# Mutations in a minibinder against an ASCH domain

The target was an ASCH domain from Enterobacterales.

Target sequence: MANELLQLVLSGDKTATCGSYASYRQEKSPLLGDYSVILDGRGEPACVIRTLSLRLIRYCDVTAEMAAKEGEGDKSLEFWQQGHRAFFSREGSFAPDMWLVFEEFELVEAI

Starting binder sequence: QSFKEESRDYWIKKGLKLLKRWAKQFGLSEKEYQKGKKDVKKDISAYFAKPGQPPMNDRILYAILLKLVAKYLRSKVIR

All structures were generated by a model, and all effects on binding were predicted from them rather than measured.

## Trial 1. Position 59

Arginine 59, which lay against the target's Ile111 from the binder's third helix, was mutated to isoleucine. The mutation was computed to be neutral, and the starting design remained the incumbent. Ile59 only grazed Ile111, suggesting that the original contact contributed little.

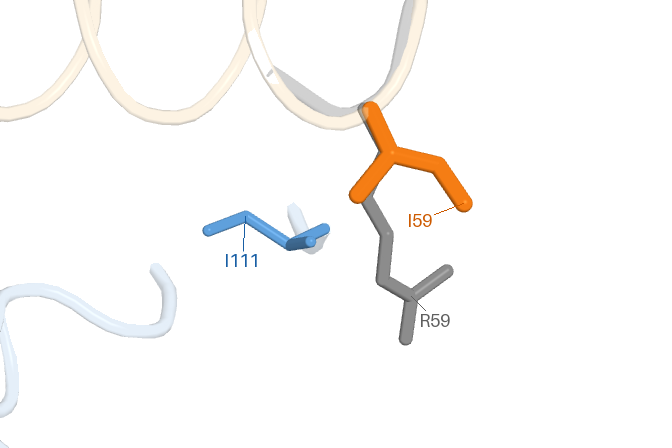
Arginine 59 (gray) to isoleucine (orange), with target Ile111 (blue). Throughout, dashed lines are the polar contacts of just the one model drawn; the text follows the consensus of the predictions, so the two can differ.

## Trial 2. Position 76

In the binder's C-terminal loop, lysine 76 was mutated to arginine. The lysine formed backbone hydrogen bonds with target Val37 and Leu39, touched Ile38 and made a salt bridge with Glu103. The variant was predicted to bind better and became the incumbent. Arg76 kept the backbone bonds and salt bridge, and exchanged Ile38 for target Pro30 and Ser36. Its broad guanidinium group probably filled this site better while still pairing with the acid.

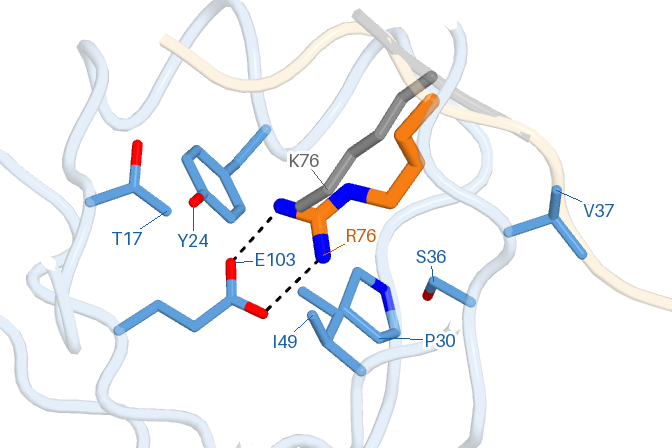
Lysine 76 to arginine, with target Pro30, Ser36, Val37 and Glu103.

## Trial 3. Position 75

Serine 75, a binder loop residue resting against target Leu39, was mutated to methionine. Predicted binding was essentially unchanged, and the mutation was dropped. Met75 also touched Leu39, but its extra length found no new partner.

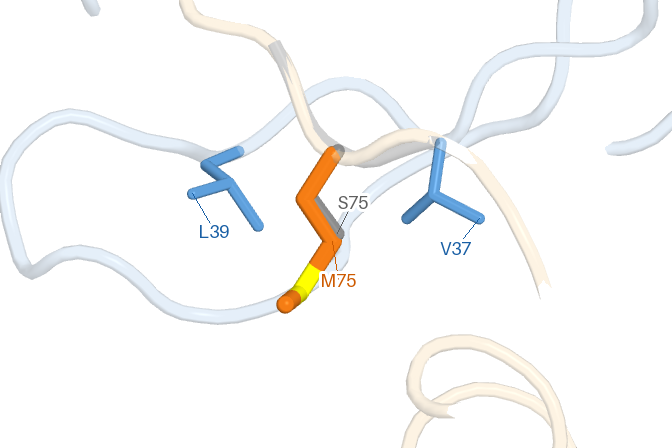
Serine 75 to methionine, with target Val37 and Leu39.

## Trial 4. Position 75

The same serine 75, beside target Leu39, was mutated to valine. This was computed to be favorable and was carried forward. Val75 kept the Leu39 contact, and binder Arg74 gained one with target Ser36. Since methionine had not helped, shape probably mattered more than hydrophobicity alone: a β-branched residue favors the extended backbone needed to pair with a target strand.

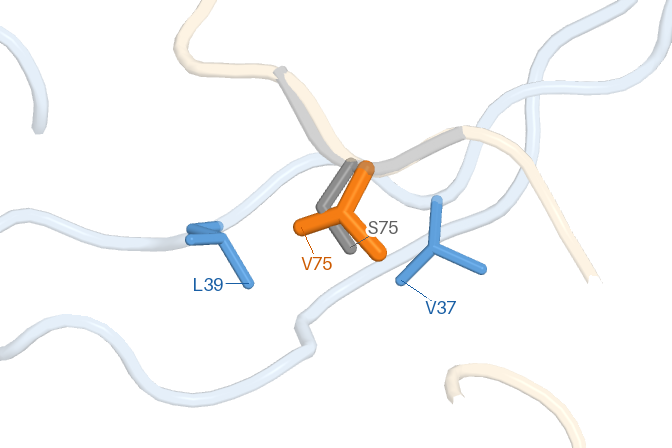
Serine 75 to valine, with target Val37 and Leu39.

## Trial 5. Position 25

In the binder's first helix, glutamine 25 was mutated to lysine. It had touched target Tyr35 and hydrogen-bonded to it through the binder backbone. The computed effect was neutral, so the incumbent stood. Lys25 kept that bond, added one to the backbone of target Val108 and formed a salt bridge with Glu109, while binder Leu66 reached target Cys47. The cost of removing water from these polar groups may have offset the gains.

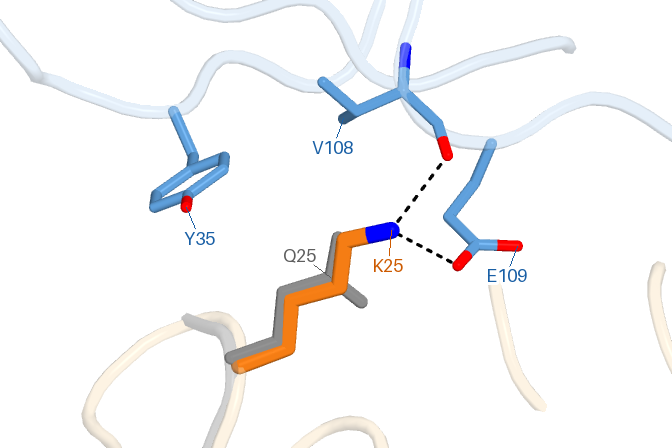
Glutamine 25 to lysine, with target Tyr35, Val108 and Glu109.

## Trial 6. Positions 59 and 63

The binder's third helix received two mutations, arginine 59 to tyrosine and alanine 63 to leucine. Arg59 lay against target Ile111, which Ala63 only brushed. The variant was predicted to bind worse and was rejected. Both new side chains and binder Tyr62 contacted Ile111, and binder Arg79 reached target Phe87. These added contacts did not explain the loss, and neither mutation could be singled out.

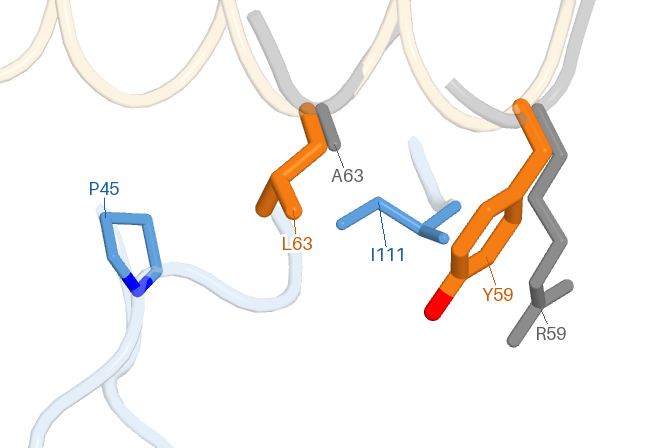
Arginine 59 to tyrosine and alanine 63 to leucine, with target Pro45 and Ile111.

## Trial 7. Position 58

Aspartate 58, in the binder's third helix and without a stable target contact, was mutated to glutamate. The mutation was computed to be neutral and was not kept. Glu58 had the same charge and likewise found no partner.

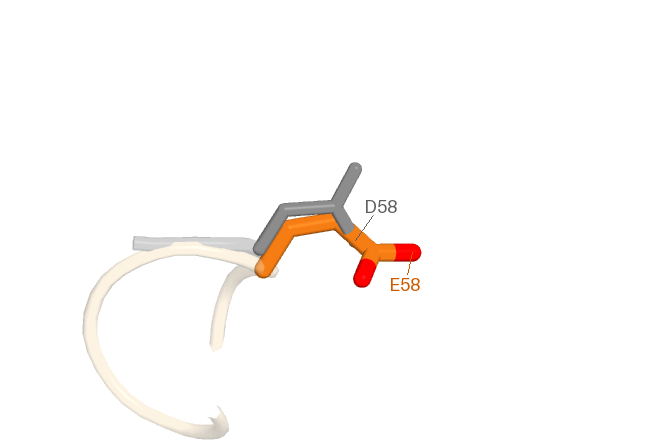
Aspartate 58 to glutamate, with no target residue near enough to draw.

## Trial 8. Positions 21 and 74

This trial combined arginine 21 to lysine, in the binder's first helix, with arginine 74 to tryptophan, in its terminal loop. Arg21 formed a salt bridge with target Glu109. Arg74 lay across target Lys28, Ser29, Pro30 and Ser36, paired with Asp34, and hydrogen-bonded to the backbones of Lys28 and Val37.

The variant was predicted to bind about as well as the incumbent, which stayed. Lys21 preserved its salt bridge. Trp74 covered much the same patch, hydrogen-bonded to Asp34 and paired its backbone with target Tyr35 and Val37, while binder Arg76 gained a hydrogen bond to Ser36. The gains and losses apparently balanced.

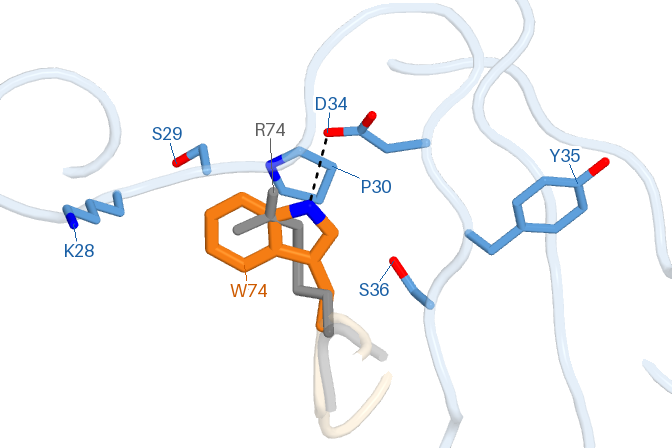
Arginine 74 to tryptophan, with target Lys28, Pro30, Asp34 and Ser36.

## Trial 9. Positions 70 and 79

Alanine 70 to phenylalanine, in the binder's third helix, was paired with arginine 79 to asparagine, at its C-terminus. Ala70 sat against target Val37, and the Arg79 backbone hydrogen-bonded to target Lys14 and Thr17. The pair was computed to be strongly unfavorable and was discarded. Asn79 kept those bonds, but Phe70 met target Pro45 instead of Val37, and binder Leu66 lost target Ala46. The bulky ring may have unseated the helix, although the loss of Arg79 could also have mattered.

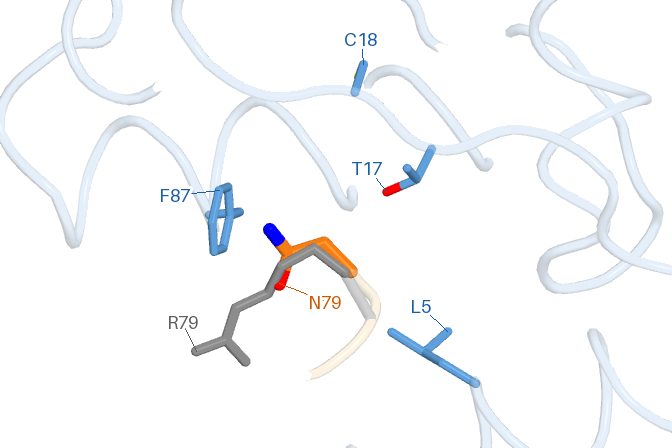
Arginine 79 to asparagine, with target Leu5, Thr17, Cys18 and Phe87.

## Trial 10. Positions 25 and 74

Glutamine 25 to lysine was combined with arginine 74 to isoleucine. Binder Gln25 contacted target Tyr35, while Arg74 spanned the target loop around Pro30 and paired with Asp34. The variant was predicted to bind better, and both mutations entered the incumbent.

Lys25 again engaged target Val108 and Glu109. Ile74 gave up the salt bridge but nestled against target Lys28, Pro30, Asp34 and Ser36, keeping the backbone bond to Val37. Binder Arg76 gained a hydrogen bond to Ser36, and binder Arg79 reached target Phe87. Because Lys25 alone had been neutral, the gain pointed to Ile74, by itself or together with Lys25. Its β-branching may have steadied the extended backbone.

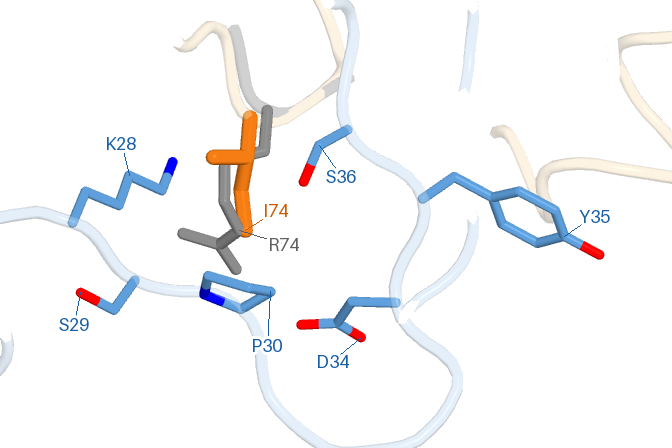
Arginine 74 to isoleucine, with target Lys28, Pro30, Asp34 and Ser36.

## Trial 11. Position 22

Tryptophan 22, in the binder's first helix, was mutated to arginine. The tryptophan had lain against target Glu109 and hydrogen-bonded to it. The change was computed to be unfavorable and was dropped. Arg22 formed a salt bridge with Glu109, but binder Arg21 lost its own, and binder Ile78 lost contact with target Val9. The new charge seemed merely to displace a neighbor, at the cost of the ring's packing.

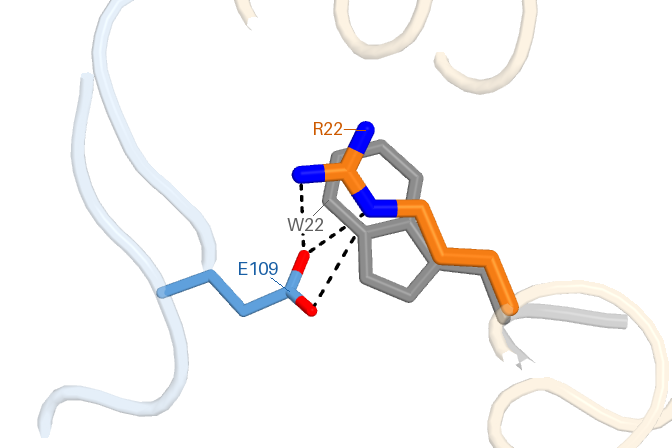
Tryptophan 22 to arginine, with target Glu109.

## Trial 12. Positions 25 and 67

Lysine 25 to leucine was tested with lysine 67 to alanine, in the binder's third helix. Lys25 bonded to target Val108 and Glu109, while Lys67 formed a salt bridge with target Glu44 and touched Pro45. The variant was predicted to bind far worse and was rejected. Leu25 merely rested on Val108, and Ala67 scarcely reached Pro45. Binder Arg79 traded target Phe87 for a salt bridge with Glu27, and binder Ile78 lost target Val9. Removing positive charges that faced target acids was the likely cause, though each mutation's share was unresolved.

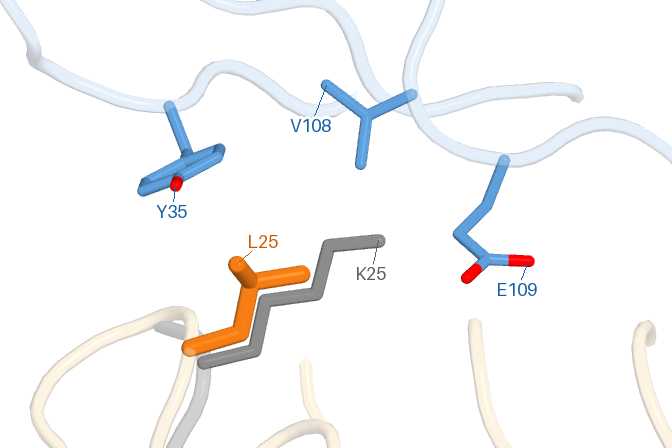
Lysine 25 to leucine, with target Tyr35, Val108 and Glu109.

## Trial 13. Positions 4 and 13

Lysine 4 to threonine and lysine 13 to glutamate altered sites in the binder's first helix that had no lasting target contact. The pair was computed to be neutral and was not retained. Neither new residue engaged the target, suggesting that charge mattered little here.

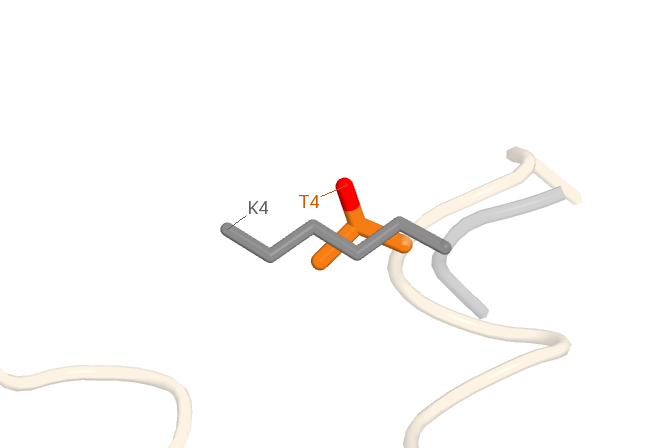
Lysine 4 to threonine, with no target residue near enough to draw.

## Trial 14. Position 62

Tyrosine 62, in the binder's third helix, was mutated to arginine. The ring had only skimmed target Glu109 and Ala110. The mutation was computed to be favorable and joined the incumbent. Arg62 formed a salt bridge with Glu109 and a hydrogen bond to the Ala110 backbone. Binder Ala63 settled against target Ile111, although binder Ile78 lost target Val9. Arginine probably helped here, unlike at position 22, because it replaced a ring that was doing little.

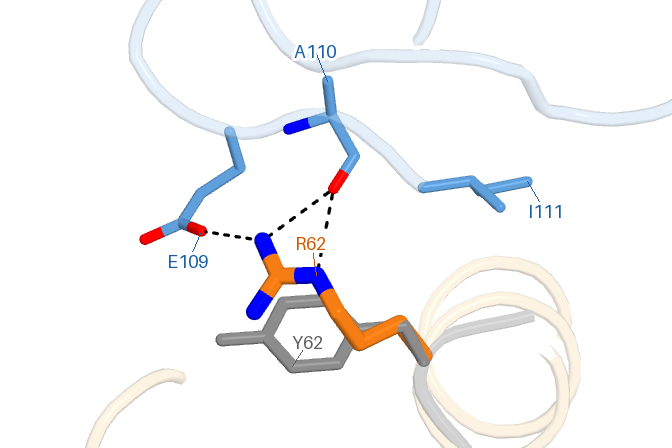
Tyrosine 62 to arginine, with target Glu109, Ala110 and Ile111.

## Trial 15. Position 42

Lysine 42, in the binder's second helix and without a consistent target partner, was mutated to arginine. Predicted binding stayed level, and the incumbent was retained. Arg42 conserved the charge and also remained outside the interface.

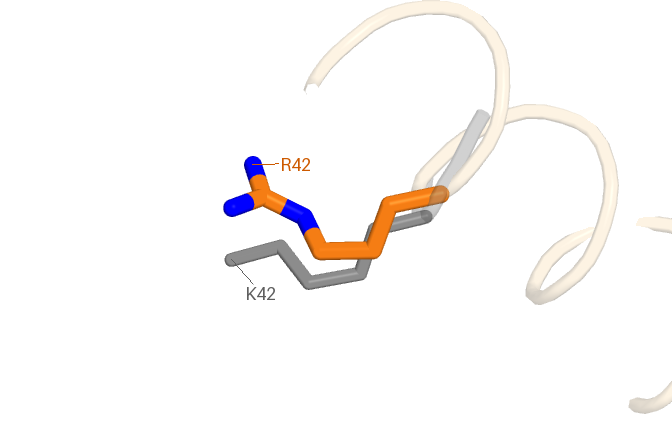
Lysine 42 to arginine, with no target residue within drawing range.

## Trial 16. Position 76

Binder arginine 76 was mutated to valine. Besides its backbone pairing, the arginine touched target Pro30, hydrogen-bonded to Ser36 and formed a salt bridge with Glu103. The variant was predicted to bind worse and was set aside. Val76 kept the backbone pairing and touched target Ser36 and Ile38, but the polar side-chain bonds were gone. Binder Ile78 gained target Lys14, and binder Leu66 lost target Val37. Reaching Glu103 with a positive charge apparently mattered more here than β-branching.

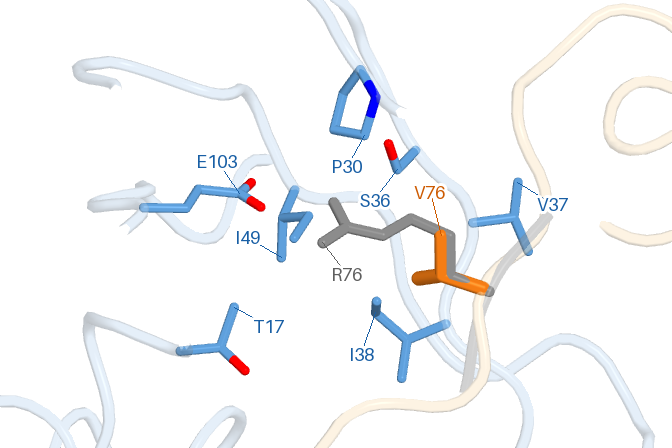
Arginine 76 to valine, with target Pro30, Ser36, Ile38 and Glu103.

## Trial 17. Position 58

Aspartate 58 to glutamate was tested on the current incumbent, where this binder residue still lacked a stable target contact. It was again computed to be neutral and was left out. The longer acid still did not engage the target.

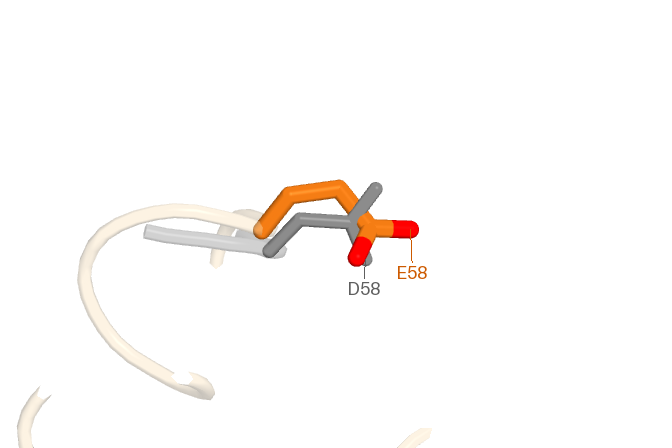
Aspartate 58 to glutamate, with no target residue within drawing range.

## Trial 18. Positions 42 and 58

Lysine 42 to arginine and aspartate 58 to glutamate, both at binder sites outside the interface, were combined. The variant was predicted to bind much like the incumbent, which remained. Neither residue gained a target contact, consistent with their separate results.

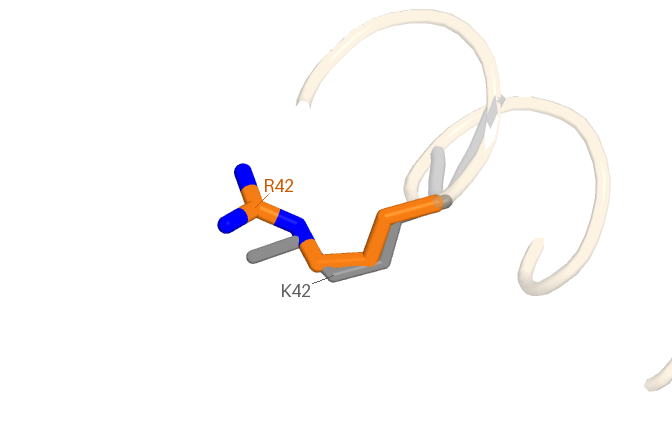
Lysine 42 to arginine, with no target residue near enough to draw.

## Trial 19. Position 26

Phenylalanine 26, in the binder's first helix, was mutated to histidine. Its ring had pressed against target Tyr35, Val48 and Glu109. The mutation was computed to be strongly unfavorable and was rejected. His26 retained Tyr35 and Val48 but not Glu109. Binder Leu66 and Ile74 lost target Val37 and Ser36, respectively, while binder Leu73 gained Tyr35. The smaller, polar ring probably suited this largely hydrophobic patch poorly.

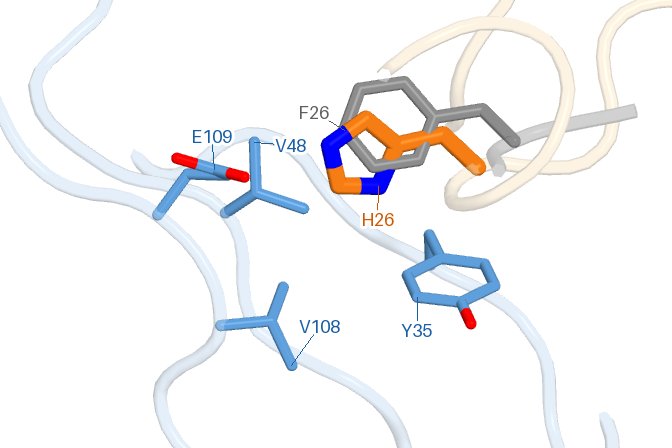
Phenylalanine 26 to histidine, with target Tyr35, Val48, Val108 and Glu109.

## Final design

The best design was the incumbent from trial 14, which was predicted to bind far better than the start. It carried glutamine 25 to lysine, tyrosine 62 to arginine, arginine 74 to isoleucine, serine 75 to valine and lysine 76 to arginine.

Final sequence: QSFKEESRDYWIKKGLKLLKRWAKKFGLSEKEYQKGKKDVKKDISAYFAKPGQPPMNDRILRAILLKLVAKYLIVRVIR

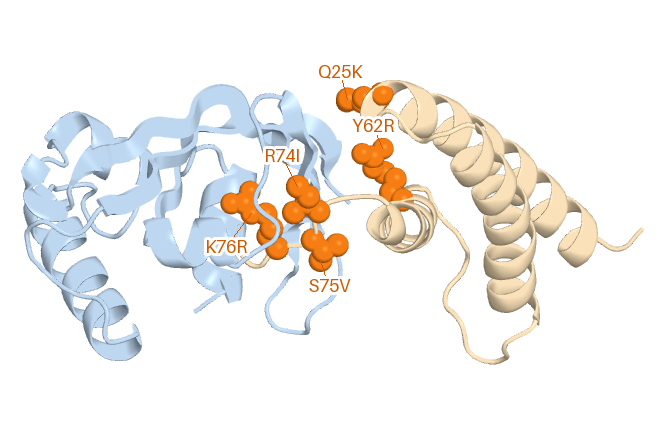
The final complex, with the target in pale blue, the binder in pale orange and side chains that differ from the start as orange spheres.

## What the predictions favored

The predictions favored an extended binder tail paired with the target strand at Val37 and Leu39. Isoleucine at binder position 74 (tested only alongside Lys25) and valine at 75 suited this pairing, whereas position 76 did best with arginine reaching target Glu103. Binder Ile78, never varied, lay against target Leu5, Thr17, Ile38 and Phe105.

On the binder's helices, the predictions favored a nonpolar aromatic ring at 26 against target Tyr35 and Val48, and tryptophan at 22 against target Glu109. Long, positively charged side chains faced the target's acids: Arg62 and Lys25 met Glu109, and Lys67 met Glu44. Of these three, only Arg62 showed a benefit in isolation.

The predictions disfavored histidine at binder position 26, arginine at 22 and valine at 76. Paired mutations also argued against enlarging Ala70 while replacing Arg79, removing Lys25 and Lys67 together, and combining Tyr59 with Leu63. Mutations away from the interface, at positions 4, 13, 42 and 58, left predicted binding about the same.